User: A tryptophan sits on a helix of alkylmercury lyase, with an aspartate, an isoleucine and an arginine close by. I have a nanobody designed against that patch.

The target: MSGRSRRQVDELSQLGRIRLDDRRRVTGSGGLSVGPDRHQIELDGRKFWTWCAYDVVGIFGALRASGEARSASPFSGTALEVHFRDGRPLAPQLVLFRPDEADLACCSSVYDDWCPNSNFFESEDAAWIWSRGRGLQGRVLTLDEAAKLATREWGQLTGGLRI

The starting nanobody: QVQLQESGGGLVQPGGSLRLSCAASGDISSFTFVGWYRQAPGHQRELVAVKTSSGKTYYTESVKGRFTISRDNARKMVYLQMNSLKPEDTAVYYCNADEPGSGSYGDGGEIYWGQGTQVTVSS

Folding the sequences together gives this model.
Amino acid sequence: MSGRSRRQVDELSQLGRIRLDDRRRVTGSGGLSVGPDRHQIELDGRKFWTWCAYDVVGIFGALRASGEARSASPFSGTALEVHFRDGRPLAPQLVLFRPDEADLACCSSVYDDWCPNSNFFESEDAAWIWSRGRGLQGRVLTLDEAAKLATREWGQLTGGLRI
Amino acid sequence: QVQLQESGGGLVQPGGSLRLSCAASGDISSFTFVGWYRQAPGHQRELVAVKTSSGKTYYTESVKGRFTISRDNARKMVYLQMNSLKPEDTAVYYCNADEPGSGSYGDGGEIYWGQGTQVTVSS
């Protein structure tokens, strides 16, 4: 592990910035997971998973990838499928809830405390009713709006790296 | 600032009916939705019913066909008619009104909650 100590890995895991398996190997980072997690994506015929819905749109946008994602609405349990073409989501009726960063500031783990609250929904009503019932503050975005914001954030993380 | 006050709770026998009322201190006609949530001891607060500004209604599955949400914008009132009450409907019921910001860019607005009214369904 070039450039990182065992203590730094433990601190990142406790903050929810990385995920570890039983042997303390990294299995997820930056919202992308190589093992099963909350949201499934398919890229180039391979399955990956993401921690939250916001990561789905950010990953496809940053890679300008085509493929699909599968998730479920926490409001209704409805299975949701999002197709992507060249980084753009093709689901005009679906929305995404993005929790405020104030919720993140009050929480110790992005993975455990923020990510479960960033979800796809079948409608704007579903997103607002669900988030407000849980006492969450945030934004309800069309997938196009979410993709613009998330792609910029993911692009900044990958801006010096070739994907 | 808007304040919400619930009334109409009480003790009722199984199969009975109650009508909850929620009075708003200000105009809520432009709010994205108004609703009722409930919380039983040891449980998380759960959705009961919501009515949007466009008139759509949403109910949790366990109350569909038994409960009806309505509103009277002129009187600044929100109502929950509860029929065929069951012991599992026993909870504190909270009135809610949600004022999302401009909405079109996803901004959240103010959330208003009442203090709650107890509903007890017991023989």

How do the two meet?

Advisor: The tryptophan is the target's W128, and its helical neighbours are D125, I129, R132 and G133, with F75 and Q137 on nearby loops. Every structure and binding outcome here is a computer prediction, with nothing measured. Numbering is sequential along each chain and follows no antibody scheme.

The nanobody's F33, in CDR1, rests against W128, I129 and R132. Framework L47 and CDR2's V50 also touch I129, while framework Y37 hydrogen-bonds to its backbone and lies against G133. Y58, in CDR2, covers F75, D125 and I129 and hydrogen-bonds to D125. In CDR3, D98 forms a salt bridge with R132, I111 leans on that arginine, and G106 makes a backbone hydrogen bond with the target's V140. This is our working design until a mutant outranks it.

User: What happens with F33D in CDR1 together with I111L in CDR3?

Advisor: The pair is predicted to be severely damaging. Both original side chains touch the target's R132, and F33 also reaches W128 and I129, whereas the mutant has no reliable docking. Trading an aromatic ring for a small charged group is the more drastic change, but this mutant cannot separate the two replacements.

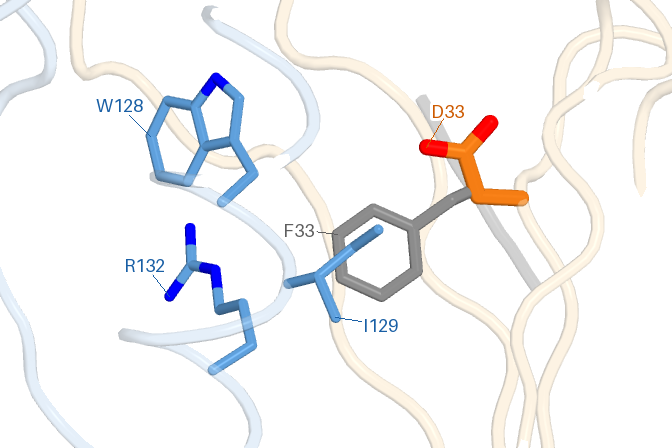
F33D beside the target's W128, I129 and R132, with the old side chain gray, the new one orange and target residues blue. Here and below, any dashes link polar atoms that lie close in one sampled model; the discussion ignores those that don't recur across predictions.

User: And F33I alone?

Advisor: That is also predicted to be highly damaging. The ring's contacts with W128, I129 and R132 give way to an uncertain pose. Isoleucine is hydrophobic but shorter and branched near the backbone, so I infer that shape matters here as well as greasiness.

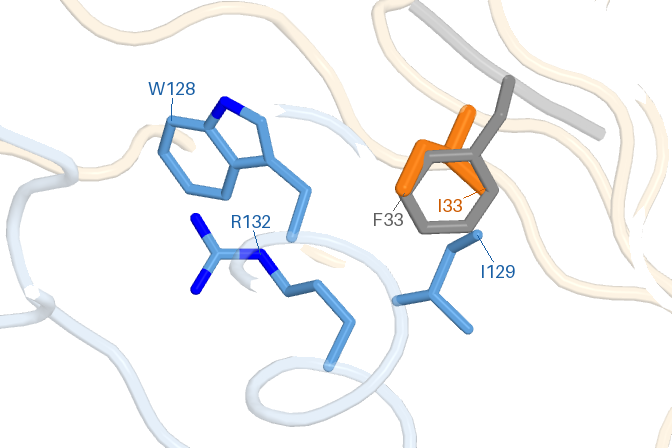
F33I with the target's W128, I129 and R132.

User: What about F33E?

Advisor: Glutamate is predicted to be very damaging, and the nanobody cannot be placed with confidence. An acid could in principle pair with R132, but it probably makes a poor substitute for a ring lying against W128 and I129. It would also bring negative charge near the target's D125.

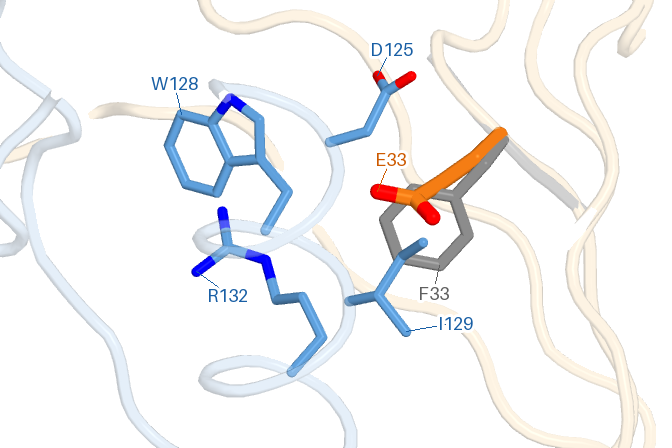
F33E laid onto the earlier design's pose, with the target's D125, W128, I129 and R132.

User: Suppose F33W is combined with G109W in CDR3?

Advisor: Together they are predicted to be strongly damaging. F33 originally sits against the helix and G109 only grazes R132 and Q137; with both tryptophans, no dependable complex emerges. Crowding is plausible, though either residue could be responsible. The working design keeps F33.

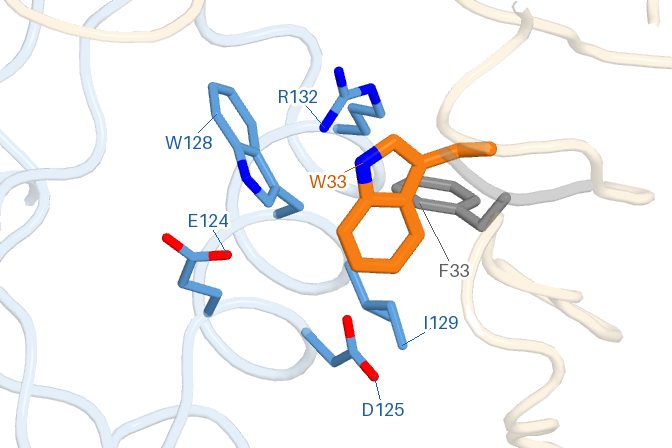
F33W with the target's E124, D125, W128, I129 and R132.

User: How does G106R in CDR3 fare?

Advisor: It is predicted to be tolerated, ranking about level with the working design. The glycine's backbone hydrogen bond to the target's V140 disappears, and the arginine finds no lasting partner. That bond therefore seems dispensable. With nothing gained, the replacement is not kept.

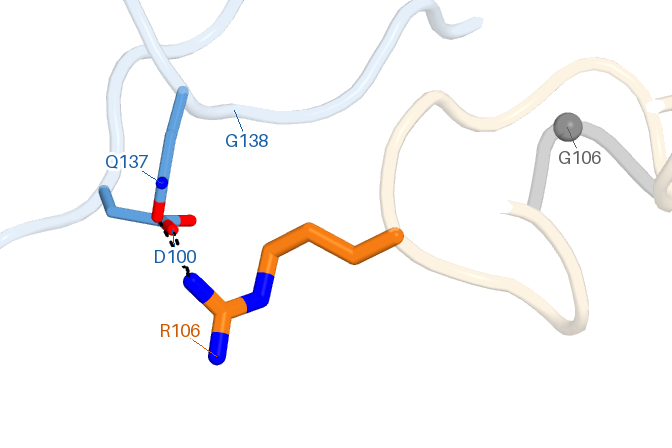
G106R with the target's D100, Q137 and G138, the old binder laid onto the new pose.

User: And G109Y in the same loop?

Advisor: This one is predicted to be tolerated too, with no real change in rank. Where glycine hardly reaches the target, tyrosine lies against R132 and hydrogen-bonds to Q137. The pose shifts: the nanobody's F33 leaves R132 for D125, and its Y105 meets the target's D100 and R139. Added contacts need not add up to a better interface, and G109 stays.

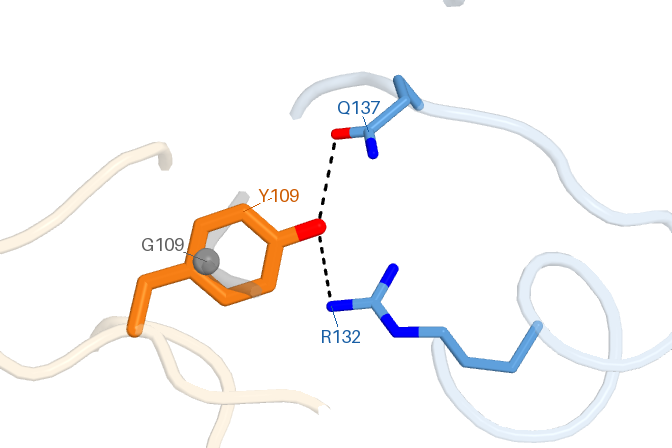
G109Y with the target's R132 and Q137.

User: Moving to CDR2, what does Y58D do?

Advisor: It is predicted to be severely damaging. Tyrosine lays its ring against F75, D125 and I129 and hydrogen-bonds to D125, while the aspartate mutant has no trustworthy pose. Aspartate offers little nonpolar surface, and its charge may repel the target's D125.

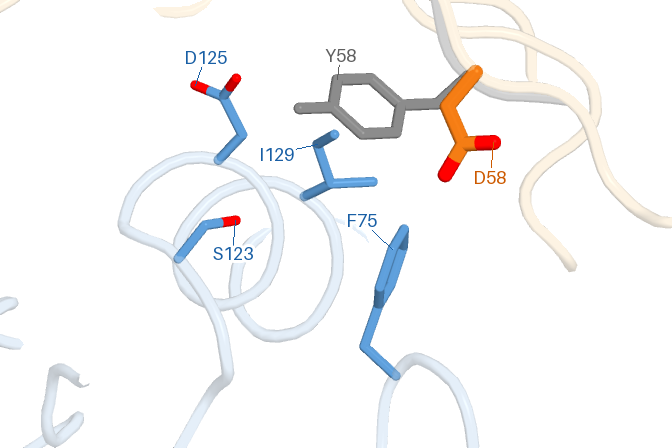
Y58D laid onto the earlier design's pose, with the target's F75, S123, D125 and I129.

User: Y58N would be a similar size without the charge. What then?

Advisor: Asparagine is likewise predicted to be very damaging. The tyrosine's contacts again give way to an unresolved docking, so charge alone cannot explain the aspartate result. A short polar group may simply be a poor match for F75 and I129.

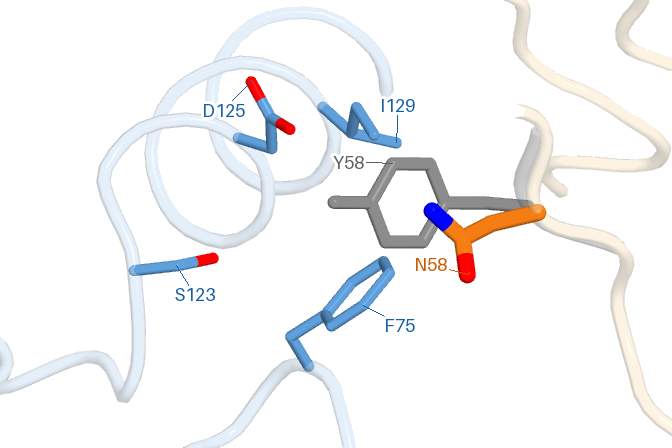
Y58N laid onto the earlier design's pose, with the target's F75, S123, D125 and I129.

User: What if Y58G removes the side chain altogether?

Advisor: Glycine is predicted to be tolerated, ranking about the same as tyrosine. Position 58 stops making any consistent contact, and the nanobody settles differently. Its F33 moves from R132 to D125, its P100 meets R132, and its S104 forms a backbone hydrogen bond with the target's V140. Meanwhile Y37 loses its bond to the I129 backbone.

The rearrangement may make up for the missing ring, which means that losing tyrosine cannot by itself explain the other results here. The working design retains Y58.

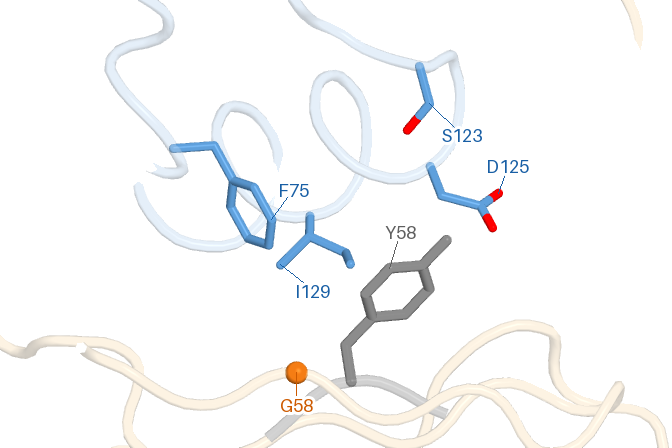
Y58G with the target's F75, S123, D125 and I129.

User: How about Y58L?

Advisor: Leucine is predicted to be highly damaging, leaving no convincing binding mode. It could in principle suit F75 and I129, but it lacks the flat ring and cannot hydrogen-bond to D125. Perhaps an ill-fitting side chain obstructs a rearrangement that glycine allows, though the contacts do not establish that.

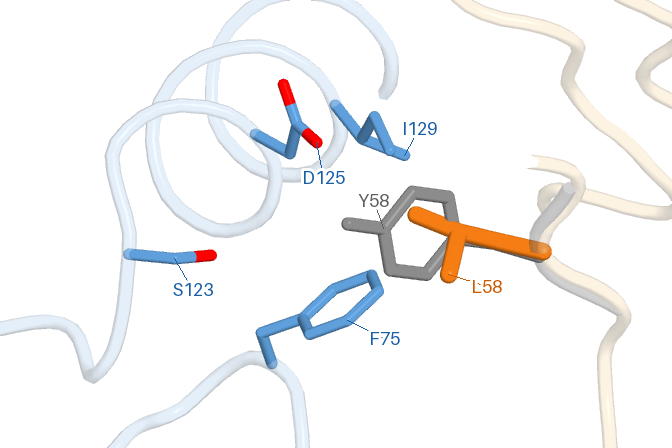
Y58L laid onto the earlier design's pose, with the target's F75, S123, D125 and I129.

User: Back in CDR3, what comes of D98H?

Advisor: The replacement is predicted to be tolerated, with essentially the same rank. Aspartate's salt bridge to R132 becomes a hydrogen bond from histidine, which still lies against the arginine and now touches W128 as well. A polar partner for R132 apparently need not be negatively charged. D98 remains in place.

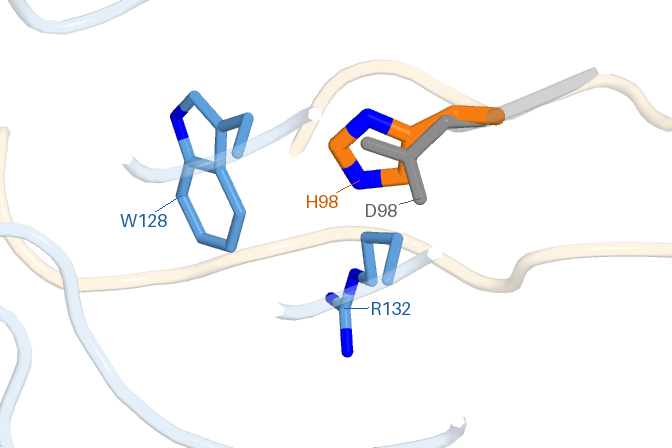
D98H with the target's W128 and R132.

User: What about two CDR3 replacements, G108P and I111N?

Advisor: This pair is predicted to be advantageous, and the mutant becomes the working design. G108 only skims W128, R132 and G138, whereas proline packs against W128. Asparagine at 111 stays against R132, as isoleucine does.

Proline rings often sit well on aromatic faces, and proline can stiffen a glycine-rich loop. Asparagine puts a polar group beside a charged residue. Either could help, and since they arrive together, neither can take the credit.

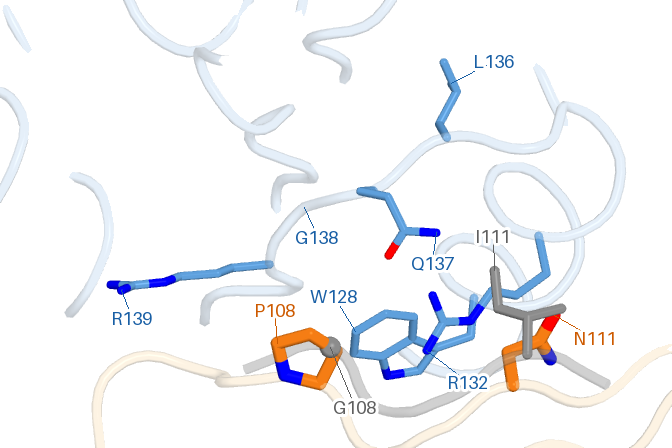
G108P and I111N with the target's W128, R132, L136, Q137, G138 and R139.

User: On that background, what does Y58W do?

Advisor: It is predicted to be strongly damaging. In place of tyrosine's fit against F75, D125 and I129, there is no well-defined complex. Tryptophan is aromatic, but its greater bulk and missing hydroxyl may not suit this spot. Y58 stays.

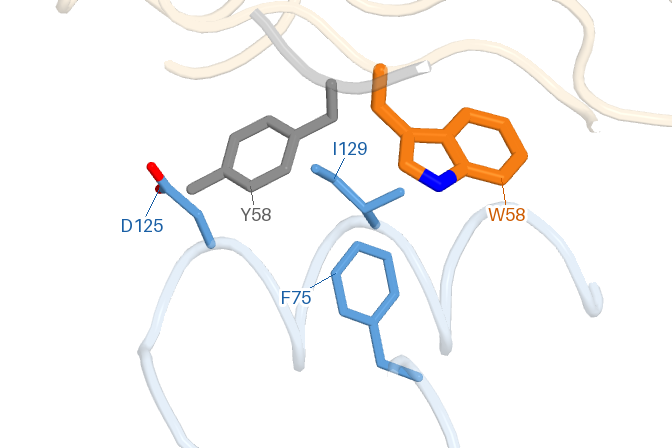
Y58W with the target's F75, D125 and I129.

User: And T52E, also in CDR2?

Advisor: Glutamate here is predicted to be severely damaging. Threonine only brushes the target's D125, yet the mutant loses any reliable pose. A longer, negatively charged side chain next to that aspartate probably causes repulsion or crowding. Even a residue that hardly touches the target can be sensitive to replacement, and T52 is kept.

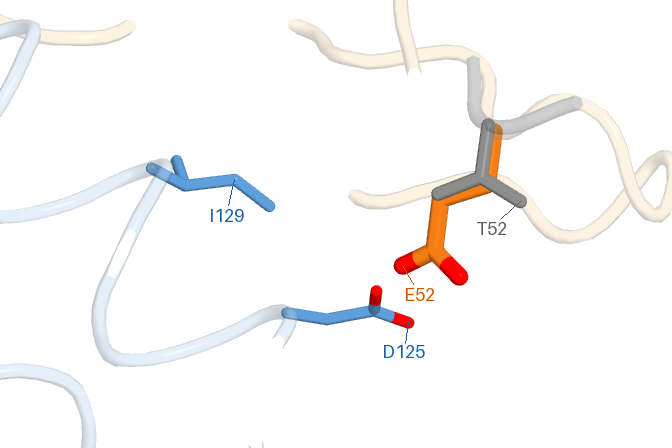
T52E laid onto the earlier design's pose, with the target's D125 and I129.

User: What happens with E99S in CDR3?

Advisor: Serine is predicted to be advantageous, and it joins P108 and N111 in the working design. The glutamate has no persistent target contact, and serine only just reaches R132, but the pose shifts. The nanobody's D98 gains packing against R132, its P100 meets W128, and F33 trades R132 for D125. Y37 loses its hydrogen bond to the I129 backbone, and Y105 leaves the target's E145.

Serine's own contact hardly explains the gain. My inference is that a smaller, uncharged residue lets its neighbours in the loop settle against the helix.

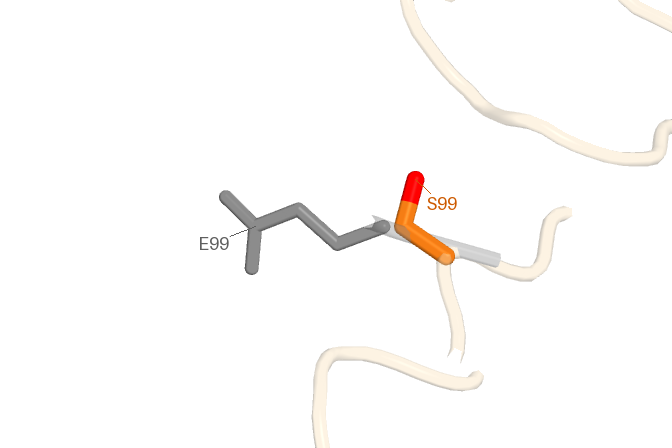
E99S, with no target residue close enough to be drawn.

User: Which design comes out best overall?

Advisor: The one carrying E99S, G108P and I111N. It is predicted to bind far better than the starting nanobody, although its modelled interface is only moderately confident.

Its sequence is: QVQLQESGGGLVQPGGSLRLSCAASGDISSFTFVGWYRQAPGHQRELVAVKTSSGKTYYTESVKGRFTISRDNARKMVYLQMNSLKPEDTAVYYCNADSPGSGSYGDPGENYWGQGTQVTVSS

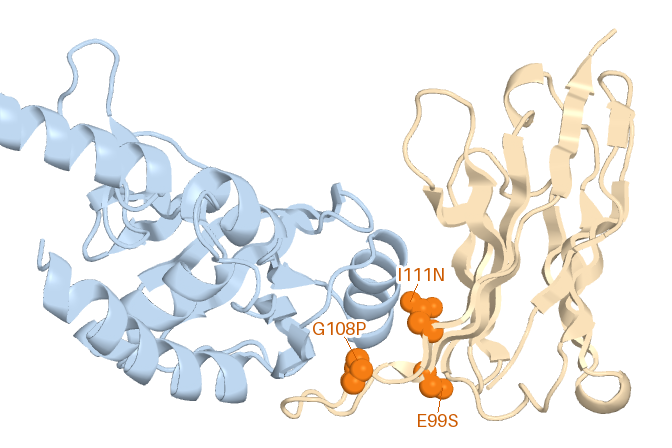
The whole final complex, with the target pale blue, the nanobody pale orange and the side chains that differ from the start as orange spheres.

User: So what does this target want from a binder?

Advisor: The predictions favor a close-fitting nonpolar and aromatic surface around the target's W128 and I129. In the best design, the nanobody's F33 lies against both and against D125, L47 and V50 add to the cover on I129, and Y37 rests on G133. Phenylalanine is the choice at 33, where isoleucine and glutamate each fare much worse. Tyrosine at 58 spans F75 and I129 while hydrogen-bonding to D125; among the alternatives tried, only glycine is tolerated, and with a shifted pose.

At the target's R132, the predictions favor a polar partner at position 98, either aspartate for a salt bridge or histidine for a hydrogen bond. Around it, they favor a small, neutral serine at 99 and the combination of P108 and N111. In that setting P100 lies against W128 and R132, and the backbone of P108 hydrogen-bonds to R132.

They argue against acidic side chains near D125, at positions 33, 52 or 58, and against swapping F33 or Y58 for a residue that is merely hydrophobic or larger. Positions 106 and 109 can accept a big side chain, arginine and tyrosine respectively, but show no predicted benefit from it.